Designing a minibinder for a BLUF domain-containing protein

The target is a BLUF domain-containing protein from Parvibaculaceae.

Target sequence: MAFCQLAYVSDVSGANGCYHPDDLSHLVACARRNNVRDGITGILLTGNRGFIQVIEGPRMAVLSLFDRLESDPRHENLVVLHKGDAQLRAFPETPLSVRAASPDTIHQLETALPPLGTGLCAKLTTEAASLV

Starting binder sequence: SNAEKRVKRLKDLIKSGVPPTPALLYVKGGDSDEFIKLLLSDKELRKKFEESVGKDYLDELKKAKSDEEREKIYEKYYQ

All structures here are computed, and the effect of each swap is inferred from a predicted complex rather than measured.

Problem: In round 1, what do K28I, in a binder loop, and E71P, in helix 5, do to the starting design?

Solution: Predicted affinity is much lower, and the binder has no reliable placement. Binder K28 lies against target F66 and forms a salt bridge with target D67, while binder E71 pairs with target R59 and K83. Both charges disappear, and proline may also distort the helix. The starting design remains the reference.

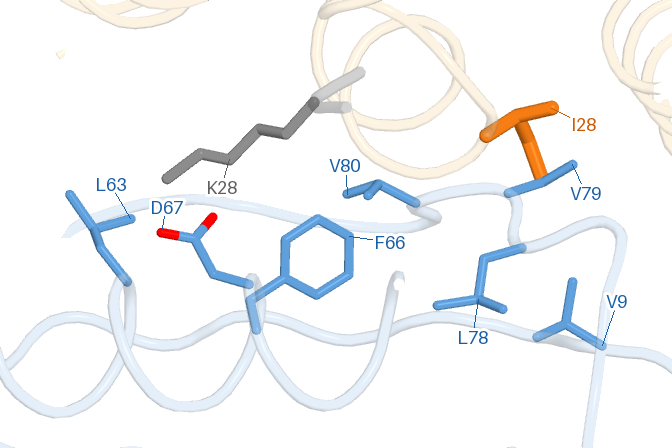
K28I is overlaid on the earlier pose near target F66 and D67, with the old side chain gray, the new one orange and target residues blue. Dashes in these pictures mark polar contacts in a single prediction; a bond that most other predictions lack is treated as absent in the text.

Problem: How do L10D in helix 1 and G17H in a loop fare in round 2?

Solution: The pair sharply lowers predicted affinity and leaves the pose uncertain. Binder L10 only grazes target V79, as G17 does target T111, so contacts explain little. The binder's own fold may depend on leucine's hydrophobicity or glycine's flexibility.

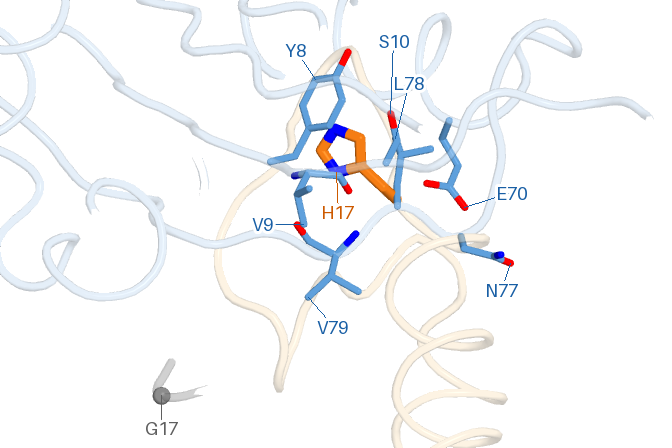
G17H is overlaid on the earlier pose, with target V9, N77 and V79.

Problem: Round 3 combines K28W with E75Q in helix 5. What happens?

Solution: Predicted affinity falls steeply, with no dependable pose. Tryptophan cannot replace lysine's salt bridge to target D67, and glutamine gives up the one from binder E75 to target R59. This pairing cannot show which loss matters.

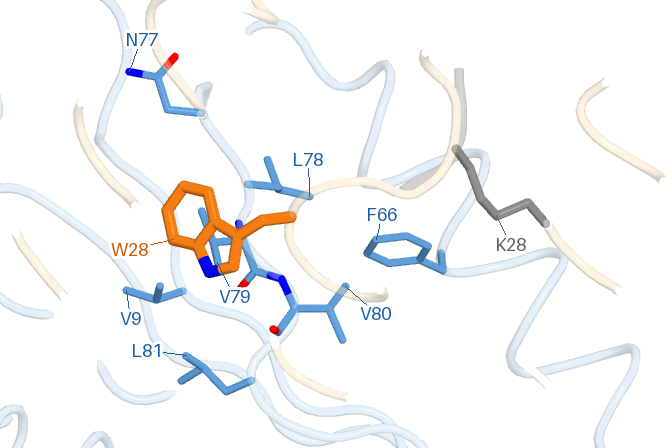
K28W is overlaid on the earlier pose, with target F66, V79 and V80.

Problem: What follows when round 4 replaces two tyrosines, through Y26D and Y74E?

Solution: The modelled affinity is far lower and the placement unresolved. Binder Y26 rests on target F66, V80 and K83, while Y74 lies along target K83 and hydrogen-bonds to its backbone. Acids might seem suited to that lysine, but probably cannot replace the rings' broad packing.

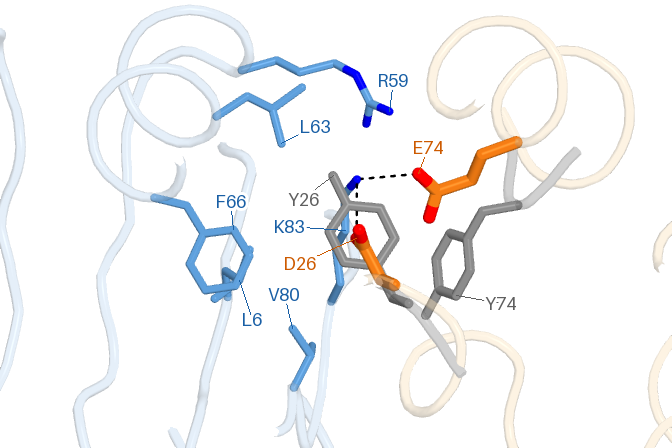
Y26D and Y74E appear with target F66, V80 and K83.

Problem: What about the loop swap A23L with Y74H, in round 5?

Solution: Predicted affinity drops a long way, and no convincing pose emerges. Binder A23 sits against target V80 and H82, where leucine may be too large. Histidine may also be too short to reproduce tyrosine's hydrogen bond to target K83.

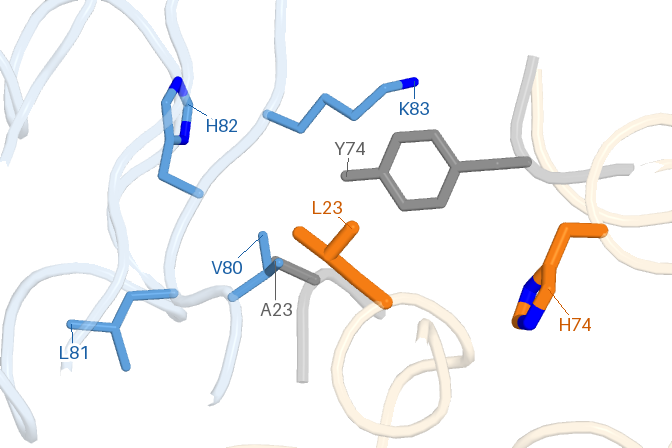
A23L and Y74H appear with target V80, H82 and K83.

Problem: Round 6 tries R6K in helix 1 with Y26N. How does it compare?

Solution: It is much lower in predicted affinity, without a settled pose. Binder R6 pairs with target E70, touches N77 and hydrogen-bonds to the L78 backbone. Lysine keeps that charge, whereas asparagine removes the ring covering target F66 and V80, making Y26N the likelier cause.

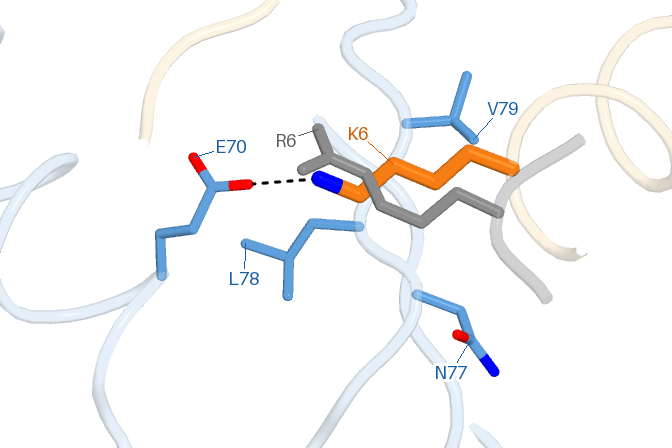
R6K appears with target E70, N77 and L78.

Problem: Where do N2Q and L10E, both in helix 1, take round 7?

Solution: They bring a large fall in predicted affinity and an unreliable placement. Binder N2 and L10 only brush target N77 and V79, respectively, so the contacts offer no clear reason. As in round 2, an acid at position 10 may unsettle the binder itself.

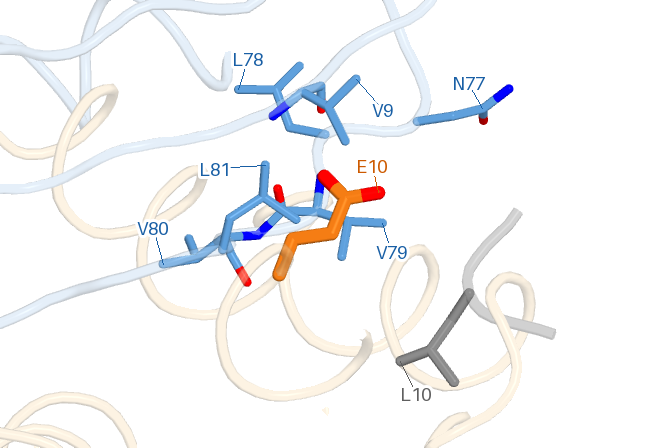
L10E is overlaid on the earlier pose, with target V9 and V79.

Problem: In round 8, how does the binder respond to L13V in helix 1 and K28E?

Solution: Predicted affinity is far below the reference's, and the pose is in doubt. Valine shortens a side chain that reaches target V79 and E110. Glutamate reverses the charge facing target D67, plausibly turning attraction into repulsion.

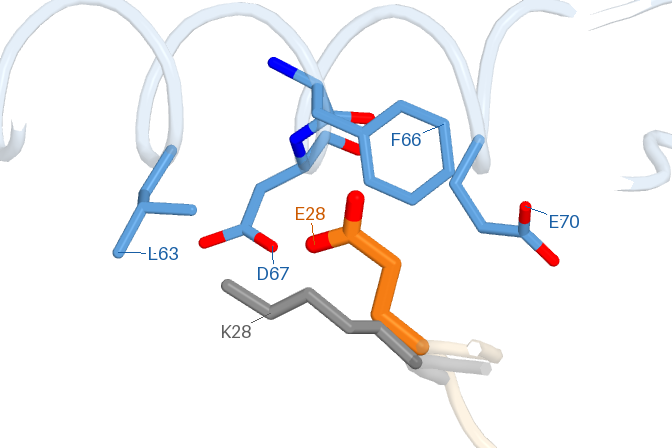
K28E is overlaid on the earlier pose, with target D67 and E70.

Problem: Round 9 pairs the helix 1 neighbours K5F and R6K. What is the result?

Solution: Predicted affinity is much higher, and this design becomes the reference. Binder F5 lies against target N77, as lysine did, perhaps offering a broader, more rigid surface. Binder K6 touches target N77 and V79 but lacks arginine's salt bridge and backbone hydrogen bond in this model.

Elsewhere, binder V18 and P19 gain contact with target P114 and P115. Binder L13 leaves target V79, L24 slips from target L81, and E71 loses its bridge to target K83. Neither swap can be credited alone, but R6K is evidently acceptable here, which adds to the suspicion of Y26N in round 6.

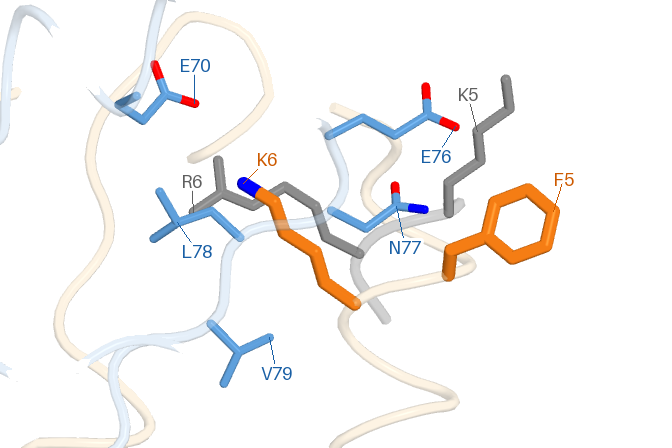
K5F and R6K appear with target E70, N77 and V79.

Problem: Starting from this reference, what do K6V and E71Y do in round 10?

Solution: They lower predicted affinity greatly and leave no trustworthy pose. Valine has less reach toward target N77 and V79 and suits a helix less well. Tyrosine removes binder E71's salt bridge to target R59.

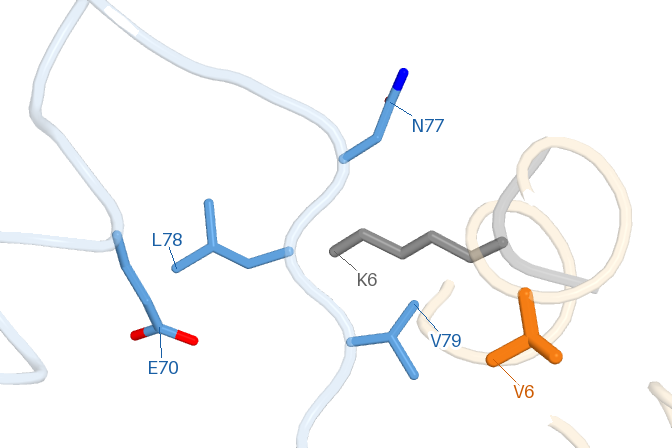
K6V appears with target E70, N77 and V79.

Problem: How does round 11 turn out, with the loop swap V18S and Y74W?

Solution: Predicted affinity is much lower. Binder S18 makes no lasting contact where valine touched target T111 and P114. Binder W74 still lies on target K83 but loses the backbone hydrogen bond, suggesting that a ring alone is insufficient. New contacts from binder R9 to the target N77 backbone and from S16 to target T111 apparently do not compensate. Binder D67 also approaches the like-charged target D67.

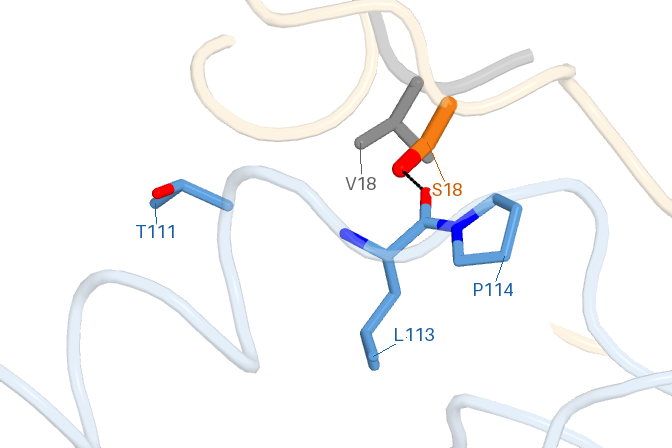
V18S appears with target T111 and P114.

Problem: What comes of K28F with Q79N, at the binder's end, in round 12?

Solution: The outcome is far lower predicted affinity and an uncertain placement. Binder Q79 has no consistent target contact, so K28F is the likelier cause. Phenylalanine might stack on target F66, but cannot pair with target D67.

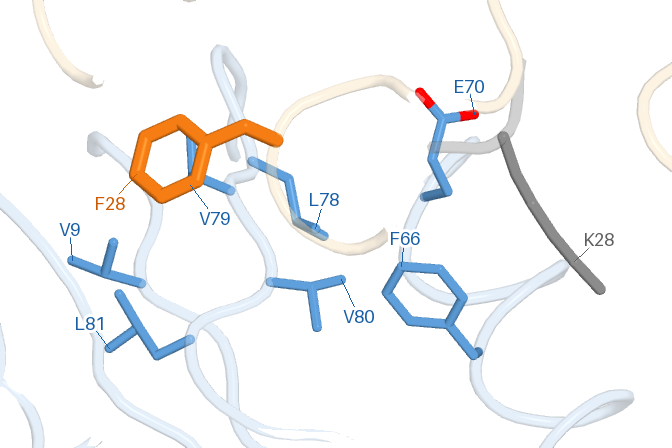
K28F is overlaid on the earlier pose, with target F66 and V80.

Problem: Round 13 introduces F5V and K6W. What changes?

Solution: Predicted affinity declines heavily, and the binder finds no clear pose. Valine offers target N77 less surface than phenylalanine, while tryptophan may crowd the space beside target N77 and V79.

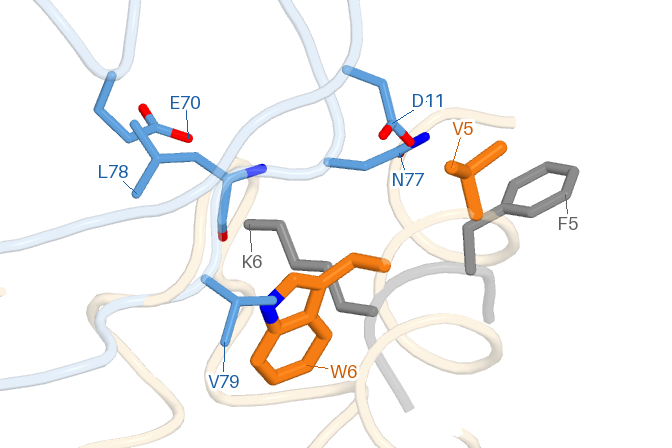
F5V and K6W are overlaid on the earlier pose, with target N77 and V79.

Problem: What is the effect of two loop isoleucines, V18I and A23I, in round 14?

Solution: Affinity is predicted to be much lower, with the pose unresolved. Binder V18 meets target T111 and P114, and A23 meets target H82. Both swaps add bulk, so either site may have little spare room.

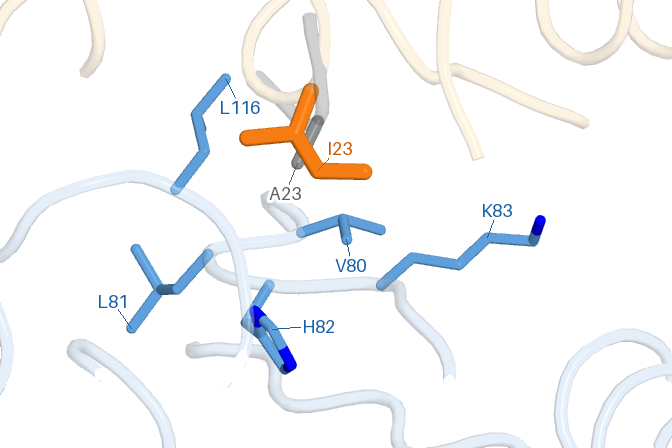
A23I appears with target V80, L81 and H82.

Problem: How do F5Y and R9I, in helix 1, perform in round 15?

Solution: Predicted affinity is far lower, and the binder shifts. Binder Y5 still touches target N77. Binder I9 keeps contact with target V79 but loses arginine's contact with V9 and its salt bridges to D11 and E110, the likelier source of harm. Binder L13 and V18 lose their packing, while L24 and Y26 pick up target L81 and L6, respectively.

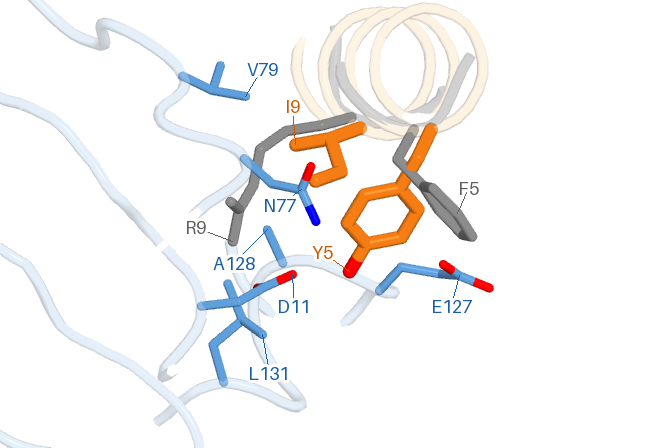
R9I and F5Y appear with target D11, N77 and V79, with the old binder overlaid on the new pose.

Problem: Round 16 tests A23S with K28W. How does it do?

Solution: Predicted affinity falls far short of the reference's, with no reliable pose. Serine adds polarity against target H82, and tryptophan again removes the salt bridge to target D67. The recurring swap is suspect, though it is never tested alone.

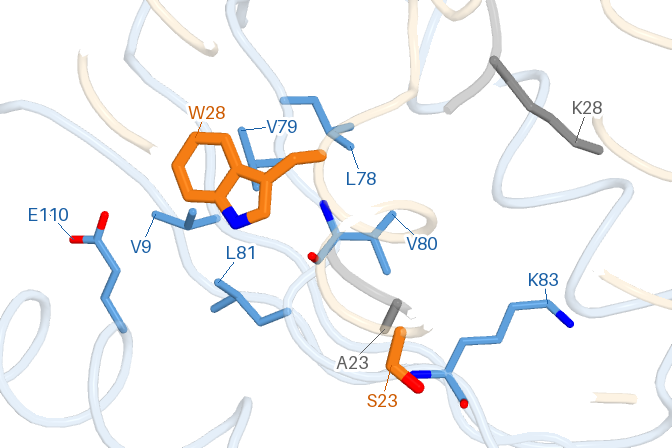
K28W and A23S are overlaid on the earlier pose, with target V80, L81 and K83.

Problem: What do the loop swaps V18L and L24I yield in round 17?

Solution: They give much lower predicted affinity and an ill-defined placement. Leucine may fit poorly against target T111 and P114. Binder L24 only skims target V79, V80, L81 and P114, so contacts say little about that swap, though isoleucine's branching could reshape the loop.

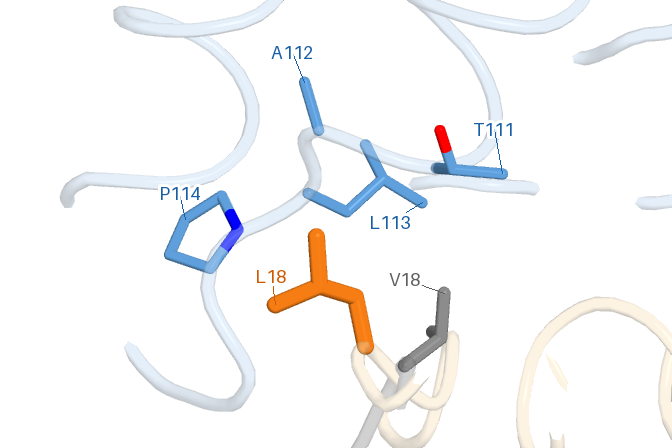
V18L appears with target T111 and P114.

Problem: In round 18, what happens with K28R and E75Q?

Solution: Predicted affinity is plainly higher, and both swaps enter the reference. Binder R28 keeps the contact with target F66 and the salt bridge to D67, and also reaches L63. Binder Q75 still rests on target R59 without a salt bridge, suggesting that tryptophan was the main trouble in round 3.

Binder L24 now settles on target L81 and P114, although Y26 leaves target F66 and binder D67 nears target D67. Arginine's extra reach is a plausible explanation, but the swaps are not separated.

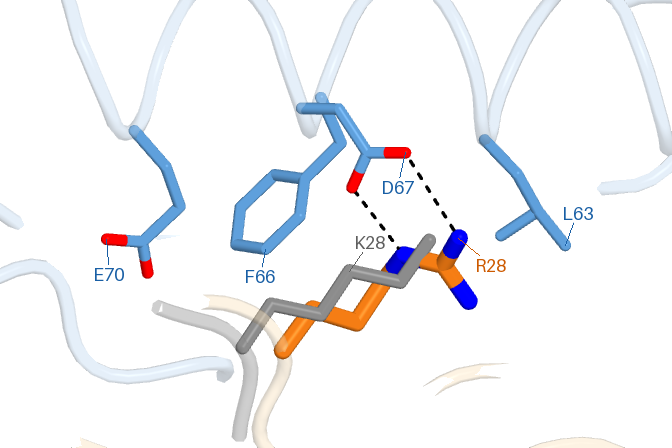
K28R appears with target L63, F66 and D67.

Problem: How do L24F and R28Y fare against this reference in round 19?

Solution: Predicted affinity is much lower and the pose indeterminate. Phenylalanine may be too bulky against target L81 and P114, and tyrosine gives up the salt bridge to target D67.

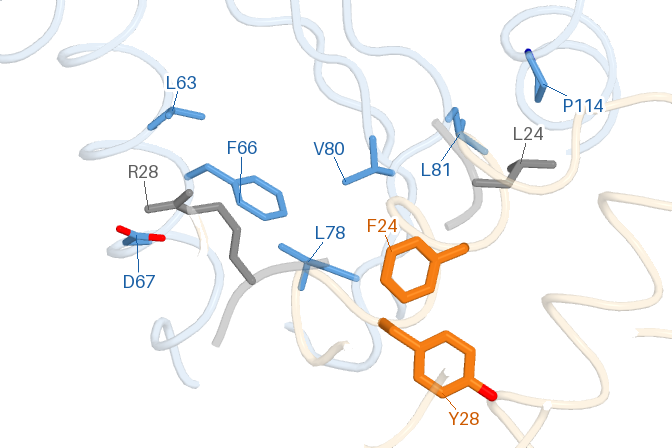
R28Y and L24F are overlaid on the earlier pose, with target F66, D67, L81 and P114.

The best design is that of round 18, carrying K5F, R6K, K28R and E75Q. Its predicted affinity is much higher than the starting design's, and its interface is modelled with confidence. In that model, binder K6 also pairs with target E70, and E71 again bridges to target K83.

Final binder sequence: SNAEFKVKRLKDLIKSGVPPTPALLYVRGGDSDEFIKLLLSDKELRKKFEESVGKDYLDELKKAKSDEEREKIYQKYYQ

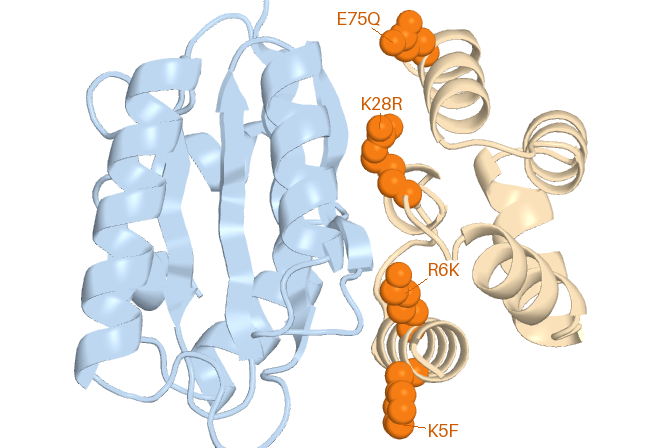
The final complex shows the target in pale blue, the binder in pale orange and the changed side chains as orange spheres.

Because every swap comes in a pair, preferences at single positions remain inferences. The predictions favor long, positive binder side chains facing the target's acids: K6 near E70, R9 between D11 and E110, and R28 at D67. On helix 5, they favor keeping binder E71 against target R59 and K83, while neutral Q75 is acceptable.

For packing, they favor binder F5 on target N77, Y26 on target V80 and K83, and Y74 with its hydrogen bond to the target K83 backbone. They also favor retaining binder L13 against target E110 and T111, V18 against T111 and P114, small A23 against H82, and L24 against L81 and P114. The changes to avoid, by these predictions, are losing the positive charge at binder position 9 or 28, placing an acid at 10, replacing tyrosine 26 or 74, and enlarging or reshaping the side chains at 18, 23 and 24.